# Fitting a nanobody to a fungal DUF6593 protein

How should a binder cover a surface where nonpolar side chains lie beside charged ones? Burying the former is usually favorable, while stripping water from the latter has a cost. This site on the DUF6593 domain-containing protein of Rhizoctonia solani presents both, across helices, strands and loops. All structures and binding effects here are computed predictions, not experimental measurements.

Target sequence: MSMGPSFLTVHERSNGDIGLVLPNQTTDMYVLRASAKPGPKGSRSTQDIVRCKDDTVLASIAWIDPKKDMIKIEKAAYMSEGECCGSWIRLVDAWKSASPTKGNCTEQFTGSDRRSYEWKLELRNLRKLYAPDRAEHIAVETQFTPKGHVLEMNPVDCVGVGEMLYVTLLVGLARRRHKRRHGLPGAVSRVVENVLFM

Starting nanobody (VHH): QVQLQESGGGLEQPGGSLRLSCATSGVLSDLARIGWYRQAPGKQRELVATFIKFIGTFYADFVEGRFTISRDNAKNTVYLQMNGLRPEDTAVYYCHALKPDAKEPGLLKYWGQGTQVTVSS

Structure prediction before any mutation:
Amino acid sequence: MSMGPSFLTVHERSNGDIGLVLPNQTTDMYVLRASAKPGPKGSRSTQDIVRCKDDTVLASIAWIDPKKDMIKIEKAAYMSEGECCGSWIRLVDAWKSASPTKGNCTEQFTGSDRRSYEWKLELRNLRKLYAPDRAEHIAVETQFTPKGHVLEMNPVDCVGVGEMLYVTLLVGLARRRHKRRHGLPGAVSRVVENVLFM
Amino acid sequence: QVQLQESGGGLEQPGGSLRLSCATSGVLSDLARIGWYRQAPGKQRELVATFIKFIGTFYADFVEGRFTISRDNAKNTVYLQMNGLRPEDTAVYYCHALKPDAKEPGLLKYWGQGTQVTVSS
């Protein structure tokens, strides 16, 4: 409370939108929604990640098939001019997994300040965000809390990662939802794998 | 480089008001964050109020609605309106800004020289 809001609520809506909302409010700060523009060749559908305050598109996802899905991250998602952006790249290439020997999946990405950040999956329903210069996490996404599905963070600690925090959160949520809907039963596969490797 | 110059400090009685100003040499919209810290003698510097680009304003709990941060983008100036002053508000107040580094990853930090606020006991 001393530094303003410490969490956002995550709302998956029936029209396919995913919104990030301040506590006690109904207006999205950021939203994943259907795009008005067509995606690259072969796209079945395209979604935008939008800063709702000024309706700026920060990134777009084009759903093609699991190996060909693409993302375009706009210059507006970054704080400074720099490396090339605004081009479609494979979604699997944009979020690089850590070594499989760790046992937990991590996703490394470039924050709005151009430093490298990572999400670590610690439990099935809990993801922690880490900055390169700190041992403690700076944000936590948790699906099952008394307040529901939440992102907890101190906004002051997250200034560097900036809006790429919300972009990568929404991309992760969209990927998990898309995997569920299109016959990618990871939970069933994991149960079978665990039995076989006892 | 961003230069920050505070003004508006002074001596006030309990319950009084002051308005602090921070003039910046750069464009406010280029900053990732700008706001106010304070430091009382023998204490650590602490955040009072800040703007975070695209997110909004944040206040420390001890502010308790008494202070309001605002900005004038045309003048590249940030203000702290301080009402209901208390003796414990006595401190040097610093303007602080974070700006993206154009050449390297990360944010550059800038501090002003500070302005003294004294509230008599």

Numbering is sequential along each chain and follows no antibody scheme. Each variant mutates the baseline, the best nanobody so far, in one of its binding loops (CDRs).

## CDR3 and the target's loops

Q: Where does Gly106Asn stand against the baseline in predicted binding?

A: Far behind. Gly106 makes a backbone-to-backbone hydrogen bond with target Asp113. The variant cannot be placed reliably, so its contacts are unknown. Possibly this spot needs glycine's small size or backbone freedom.

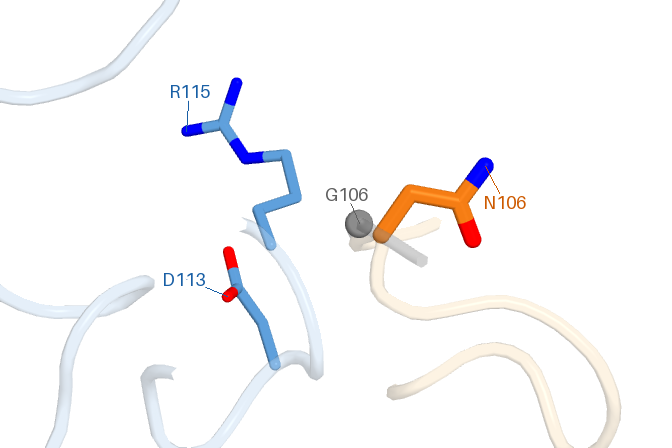
Gly106Asn overlaid on the baseline pose, with the old residue gray, the new one orange, and target Asp113 and Arg115 blue. Here and below, any dashes link polar atoms that lie close in one sampled model; the text follows the consensus of the predictions, so the two can differ.

Q: What is the predicted binding outcome of Pro100Arg?

A: A reduction. Pro100 rests against target Met79. Arginine keeps that contact, hydrogen-bonds to the Met79 backbone and reaches target Ser80 and Asp113. These additions may not repay the cost of partly burying a charge.

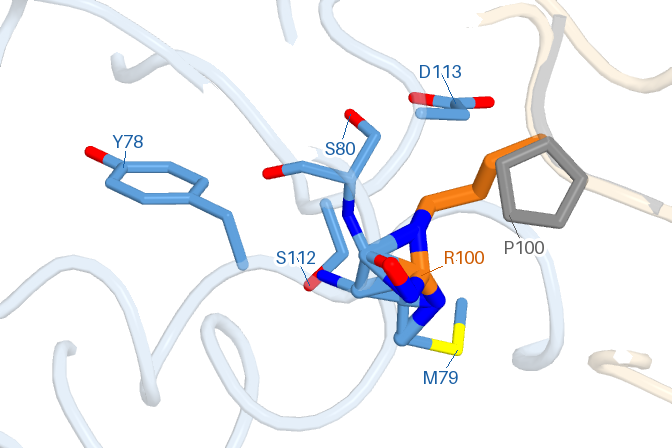
Pro100Arg with target Met79, Ser80 and Asp113.

## The helical patch and neighboring loops

Q: Would Ile55Phe, in CDR2, be worth keeping?

A: Yes, predicted binding improves greatly, and this becomes the baseline. Isoleucine contacts only target Tyr166, while phenylalanine also meets Met153, Pro155, Cys158, Gly162 and Leu165. The larger side chain probably spans a mostly nonpolar patch that isoleucine leaves uncovered.

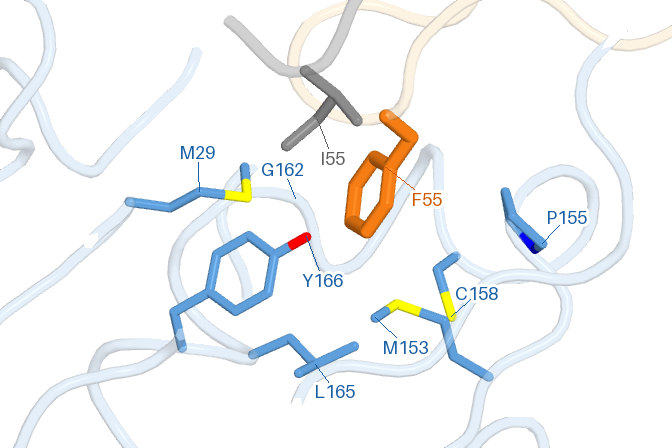
Ile55Phe with target Met153, Pro155, Leu165 and Tyr166.

Q: How does Gly106Arg, in CDR3, compare with the baseline?

A: It falls far behind in predicted binding. The backbone hydrogen bond to target Asp113 gives way to a glancing contact, and binder Leu107 loses its own contact with Asp113. As with asparagine, an added side chain seems incompatible with the loop's close approach.

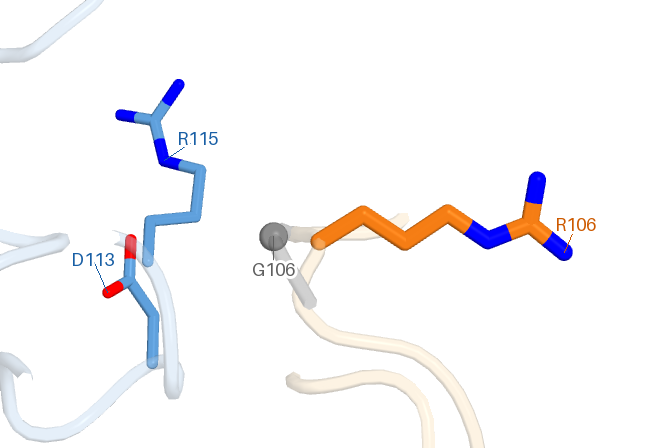
Gly106Arg with target Asp113 and Arg115.

Q: What does Phe55Val do to predicted binding?

A: It causes a large reduction. Of the broad target patch under the ring, valine retains only Pro155, probably because it is too short. Binder Leu98 also loses target Val159. New backbone hydrogen bonds from binder Asp101, Ala102 and Glu104 to target Arg114 do not compensate.

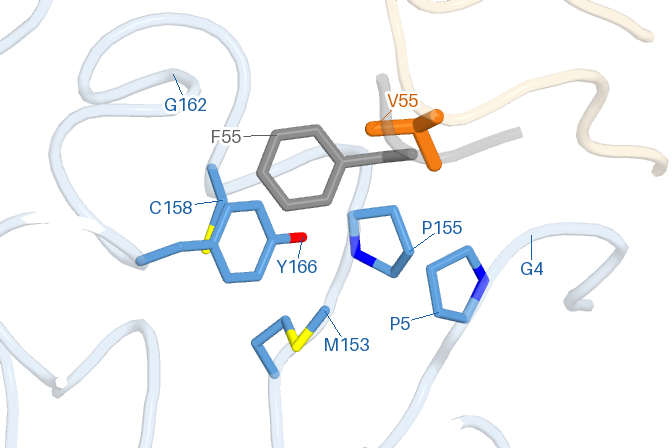
Phe55Val with target Met153, Pro155 and Tyr166.

Q: Is Arg33Met, in CDR1, worth adopting?

A: Yes, modelled binding improves, and the mutation joins the baseline. Arginine only grazes target Val156 and Val159, whereas methionine settles against Val159. An uncharged side chain plausibly suits these helical valines better. Elsewhere, binder Thr57 gains a backbone hydrogen bond with target Gly4, while binder Leu47 and Phe58 lose target Val156 and Met3, respectively.

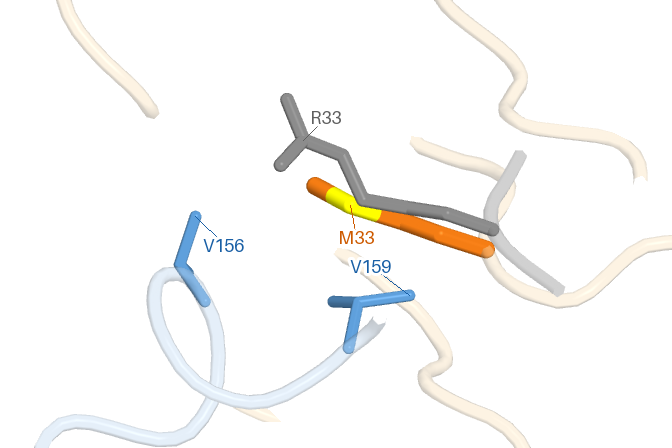
Arg33Met with target Val156 and Val159.

Q: Where does Pro100Ala stand relative to the baseline?

A: Level in predicted binding, so proline stays. Alanine also lies against target Met79, suggesting that this contact does not require proline's ring.

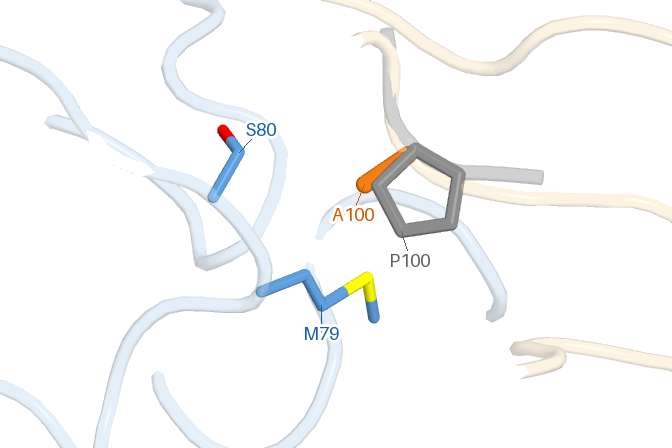
Pro100Ala with target Met79 and Ser80.

Q: What is the expected effect of Phe55Arg on binding?

A: No meaningful shift, so phenylalanine stays. Arginine trades the ring's broad packing for contact with target Met153 and a hydrogen bond to Tyr166. Binder Leu47 and Phe58 gain target Met3, while binder Thr57 loses its bond to target Gly4. Given the isoleucine and valine results, reach may matter more here than aromaticity.

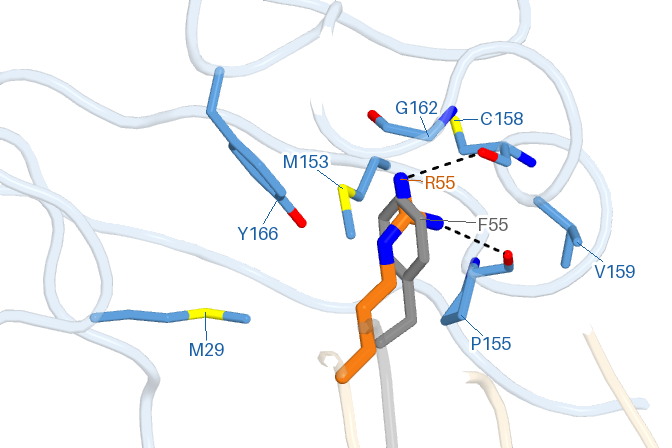
Phe55Arg with target Met153, Pro155 and Tyr166.

Q: Would Pro100Ile be worth keeping?

A: Not especially; computed binding barely changes. Isoleucine keeps target Met79 and adds Asp113, while binder Thr57 loses its backbone bond. Position 100 appears to accept several modest nonpolar residues without rewarding extra contact.

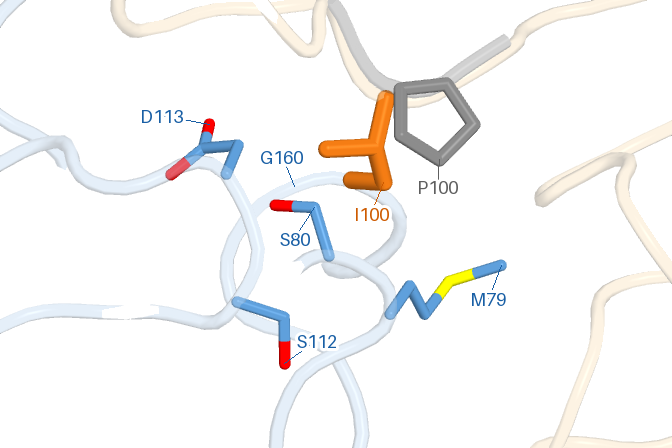
Pro100Ile with target Met79 and Asp113.

Q: How does Gly56Met, in CDR2, compare with the baseline?

A: It is level in predicted binding and is not kept. Glycine skims target Gly4, whereas methionine reaches Ser6, Met153 and Pro155. Binder Leu47 regains target Val156, and the backbone of binder Phe54 bonds to target Tyr166, but binder Thr57 loses its bond. The contacts alone do not explain why these gains bring no benefit.

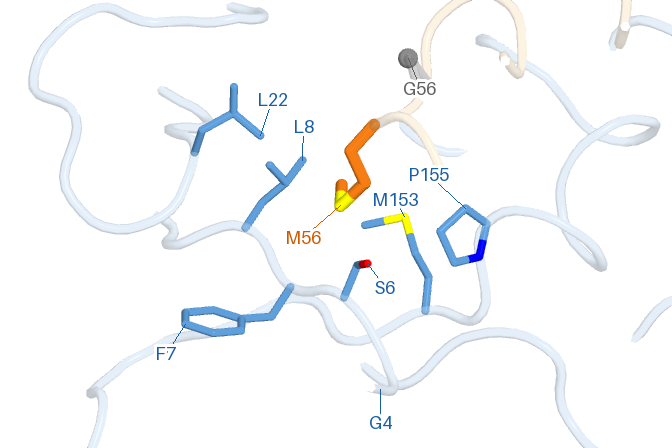
Gly56Met with target Gly4, Ser6, Met153 and Pro155.

## Around target Met79 and Val159

Q: What is the modelled binding outcome of Ala32Phe, in CDR1?

A: A large reduction. Alanine touches target Met79. Phenylalanine does too and adds Ser112 and Val159, but binder Pro100 loses its hold on Met79. The ring may crowd a space that CDR1 and CDR3 share.

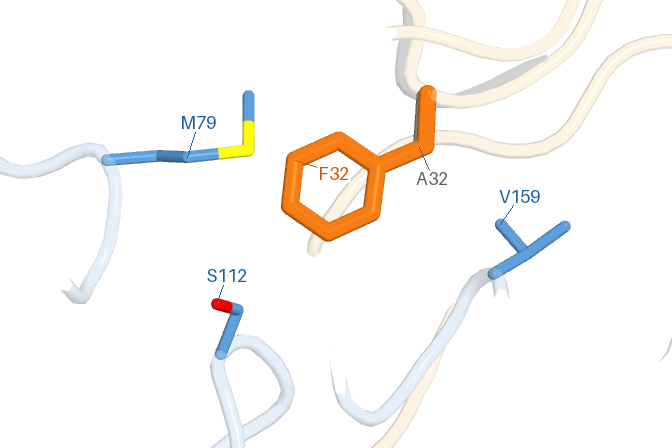
Ala32Phe with target Met79, Ser112 and Val159.

Q: Is Leu98Val, in CDR3, worth adopting?

A: Not particularly; predicted binding hardly moves. Leucine presses on target Val159, which the shorter valine scarcely reaches. Binder Leu47 and Phe58 gain target Met3, and binder Thr57 loses its backbone bond. Leucine's contact may be minor, or offset by these shifts.

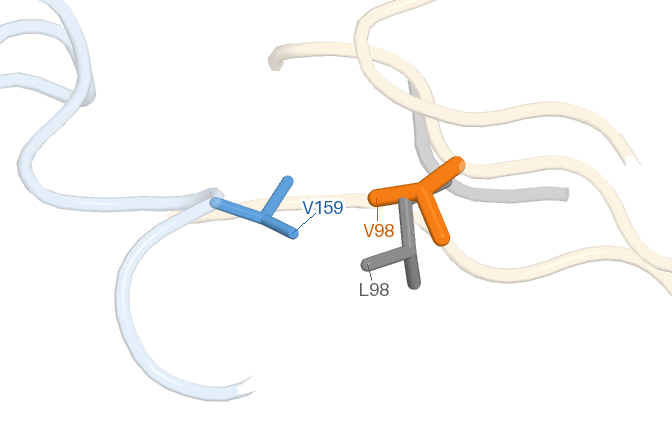
Leu98Val with target Val159.

## CDR2, from target Arg51 to the N-terminus

Q: Where does Phe54Arg stand against the baseline?

A: Level in modelled binding, so phenylalanine stays. Both side chains lie against target Arg51 and Glu163, and binder Thr57 again loses its bond. Arginine brings a positive charge close to Arg51, a repulsion that the negative Glu163 may soften.

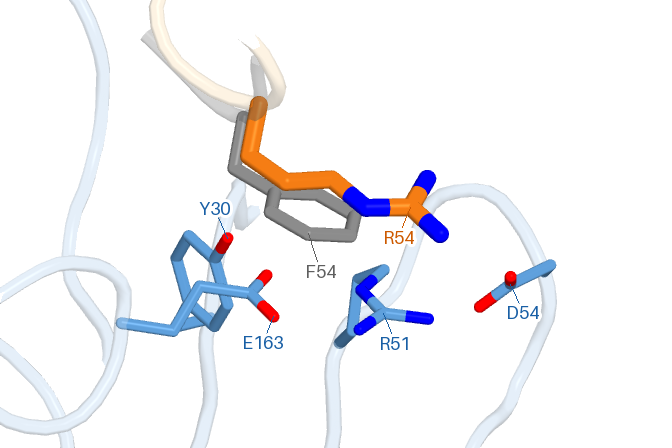
Phe54Arg with target Arg51 and Glu163.

Q: What does Phe54Leu do to predicted binding?

A: It reduces it. Leucine keeps target Glu163 and gains Gly162 but loses Arg51. Binder Phe55 loses target Gly162 and binder Thr57 its bond, although the backbone of binder Ala102 bonds to target Arg114. Phenylalanine and arginine both end in flat groups that reach target Arg51, which may be what leucine lacks.

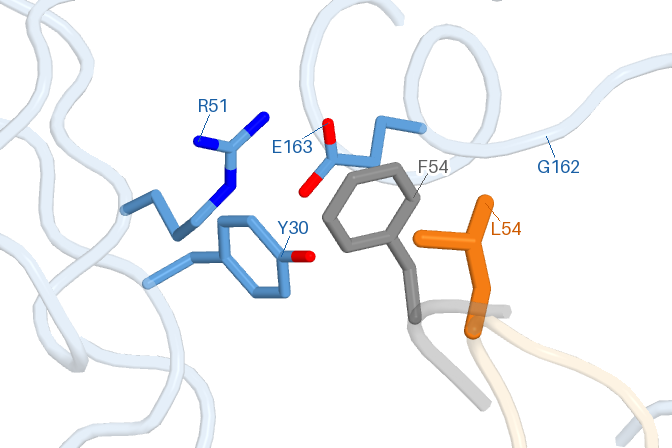
Phe54Leu with target Arg51, Gly162 and Glu163.

Q: Would Thr57Ile be worth keeping?

A: Yes, predicted binding improves, and this becomes the baseline. Threonine touches target Ser2 and bonds backbone to backbone with Gly4, yet isoleucine has no lasting target contact. Meanwhile, the backbone of binder Phe54 gains a hydrogen bond to target Tyr166, and binder Phe55 exchanges target Cys158, Gly162 and Leu165 for Ser6 and Pro23. The benefit may be indirect, arising as CDR2 resettles.

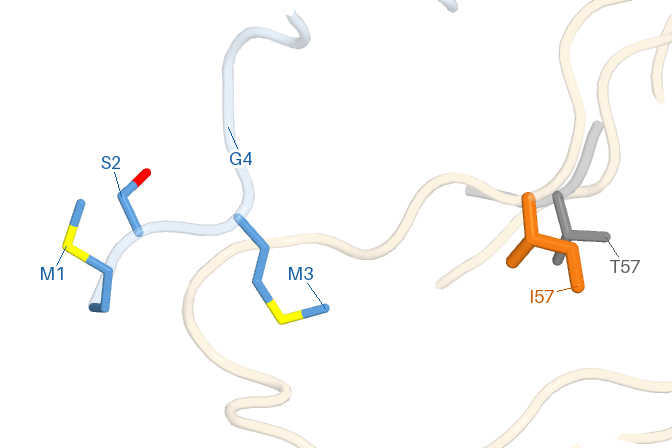
Thr57Ile with target Ser2, Met3 and Gly4.

## The whole interface

The best design combines Ile55Phe, Arg33Met and Thr57Ile. It is predicted to bind far better than the starting nanobody, and its interface is modelled with confidence.

Final sequence: QVQLQESGGGLEQPGGSLRLSCATSGVLSDLAMIGWYRQAPGKQRELVATFIKFFGIFYADFVEGRFTISRDNAKNTVYLQMNGLRPEDTAVYYCHALKPDAKEPGLLKYWGQGTQVTVSS

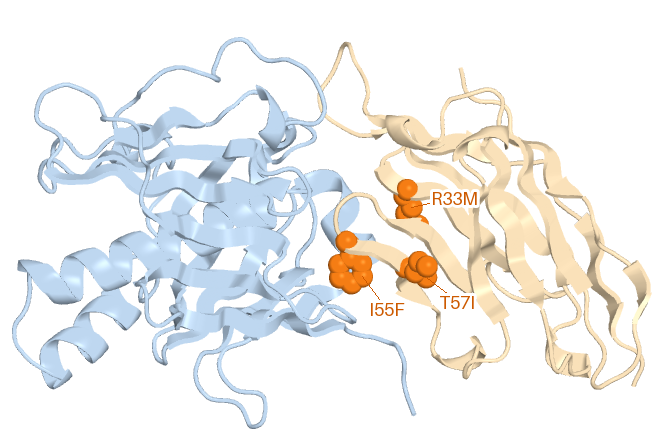
The final complex, with the target pale blue, the binder pale orange, and binder Met33, Phe55 and Ile57 side chains as orange spheres.

The predictions favor nonpolar cover for target Pro155, Val156 and Val159, supplied by binder Met33, Ile52, Phe55, Phe58, Leu98 and Leu107. Binder positions 54 and 55 favor reach: phenylalanine or arginine serves at either, while leucine at 54 and isoleucine or valine at 55 fare worse. At binder position 57, isoleucine is preferred to threonine despite making no steady contact.

Beside the target's loops, they favor glycine at binder position 106, bonded to target Asp113, with small Ala32 and a modest nonpolar binder residue at 100 sharing target Met79. They argue against a side chain at 106, a bulky ring at 32 and arginine at 100, and against assuming that more contacts make a better design.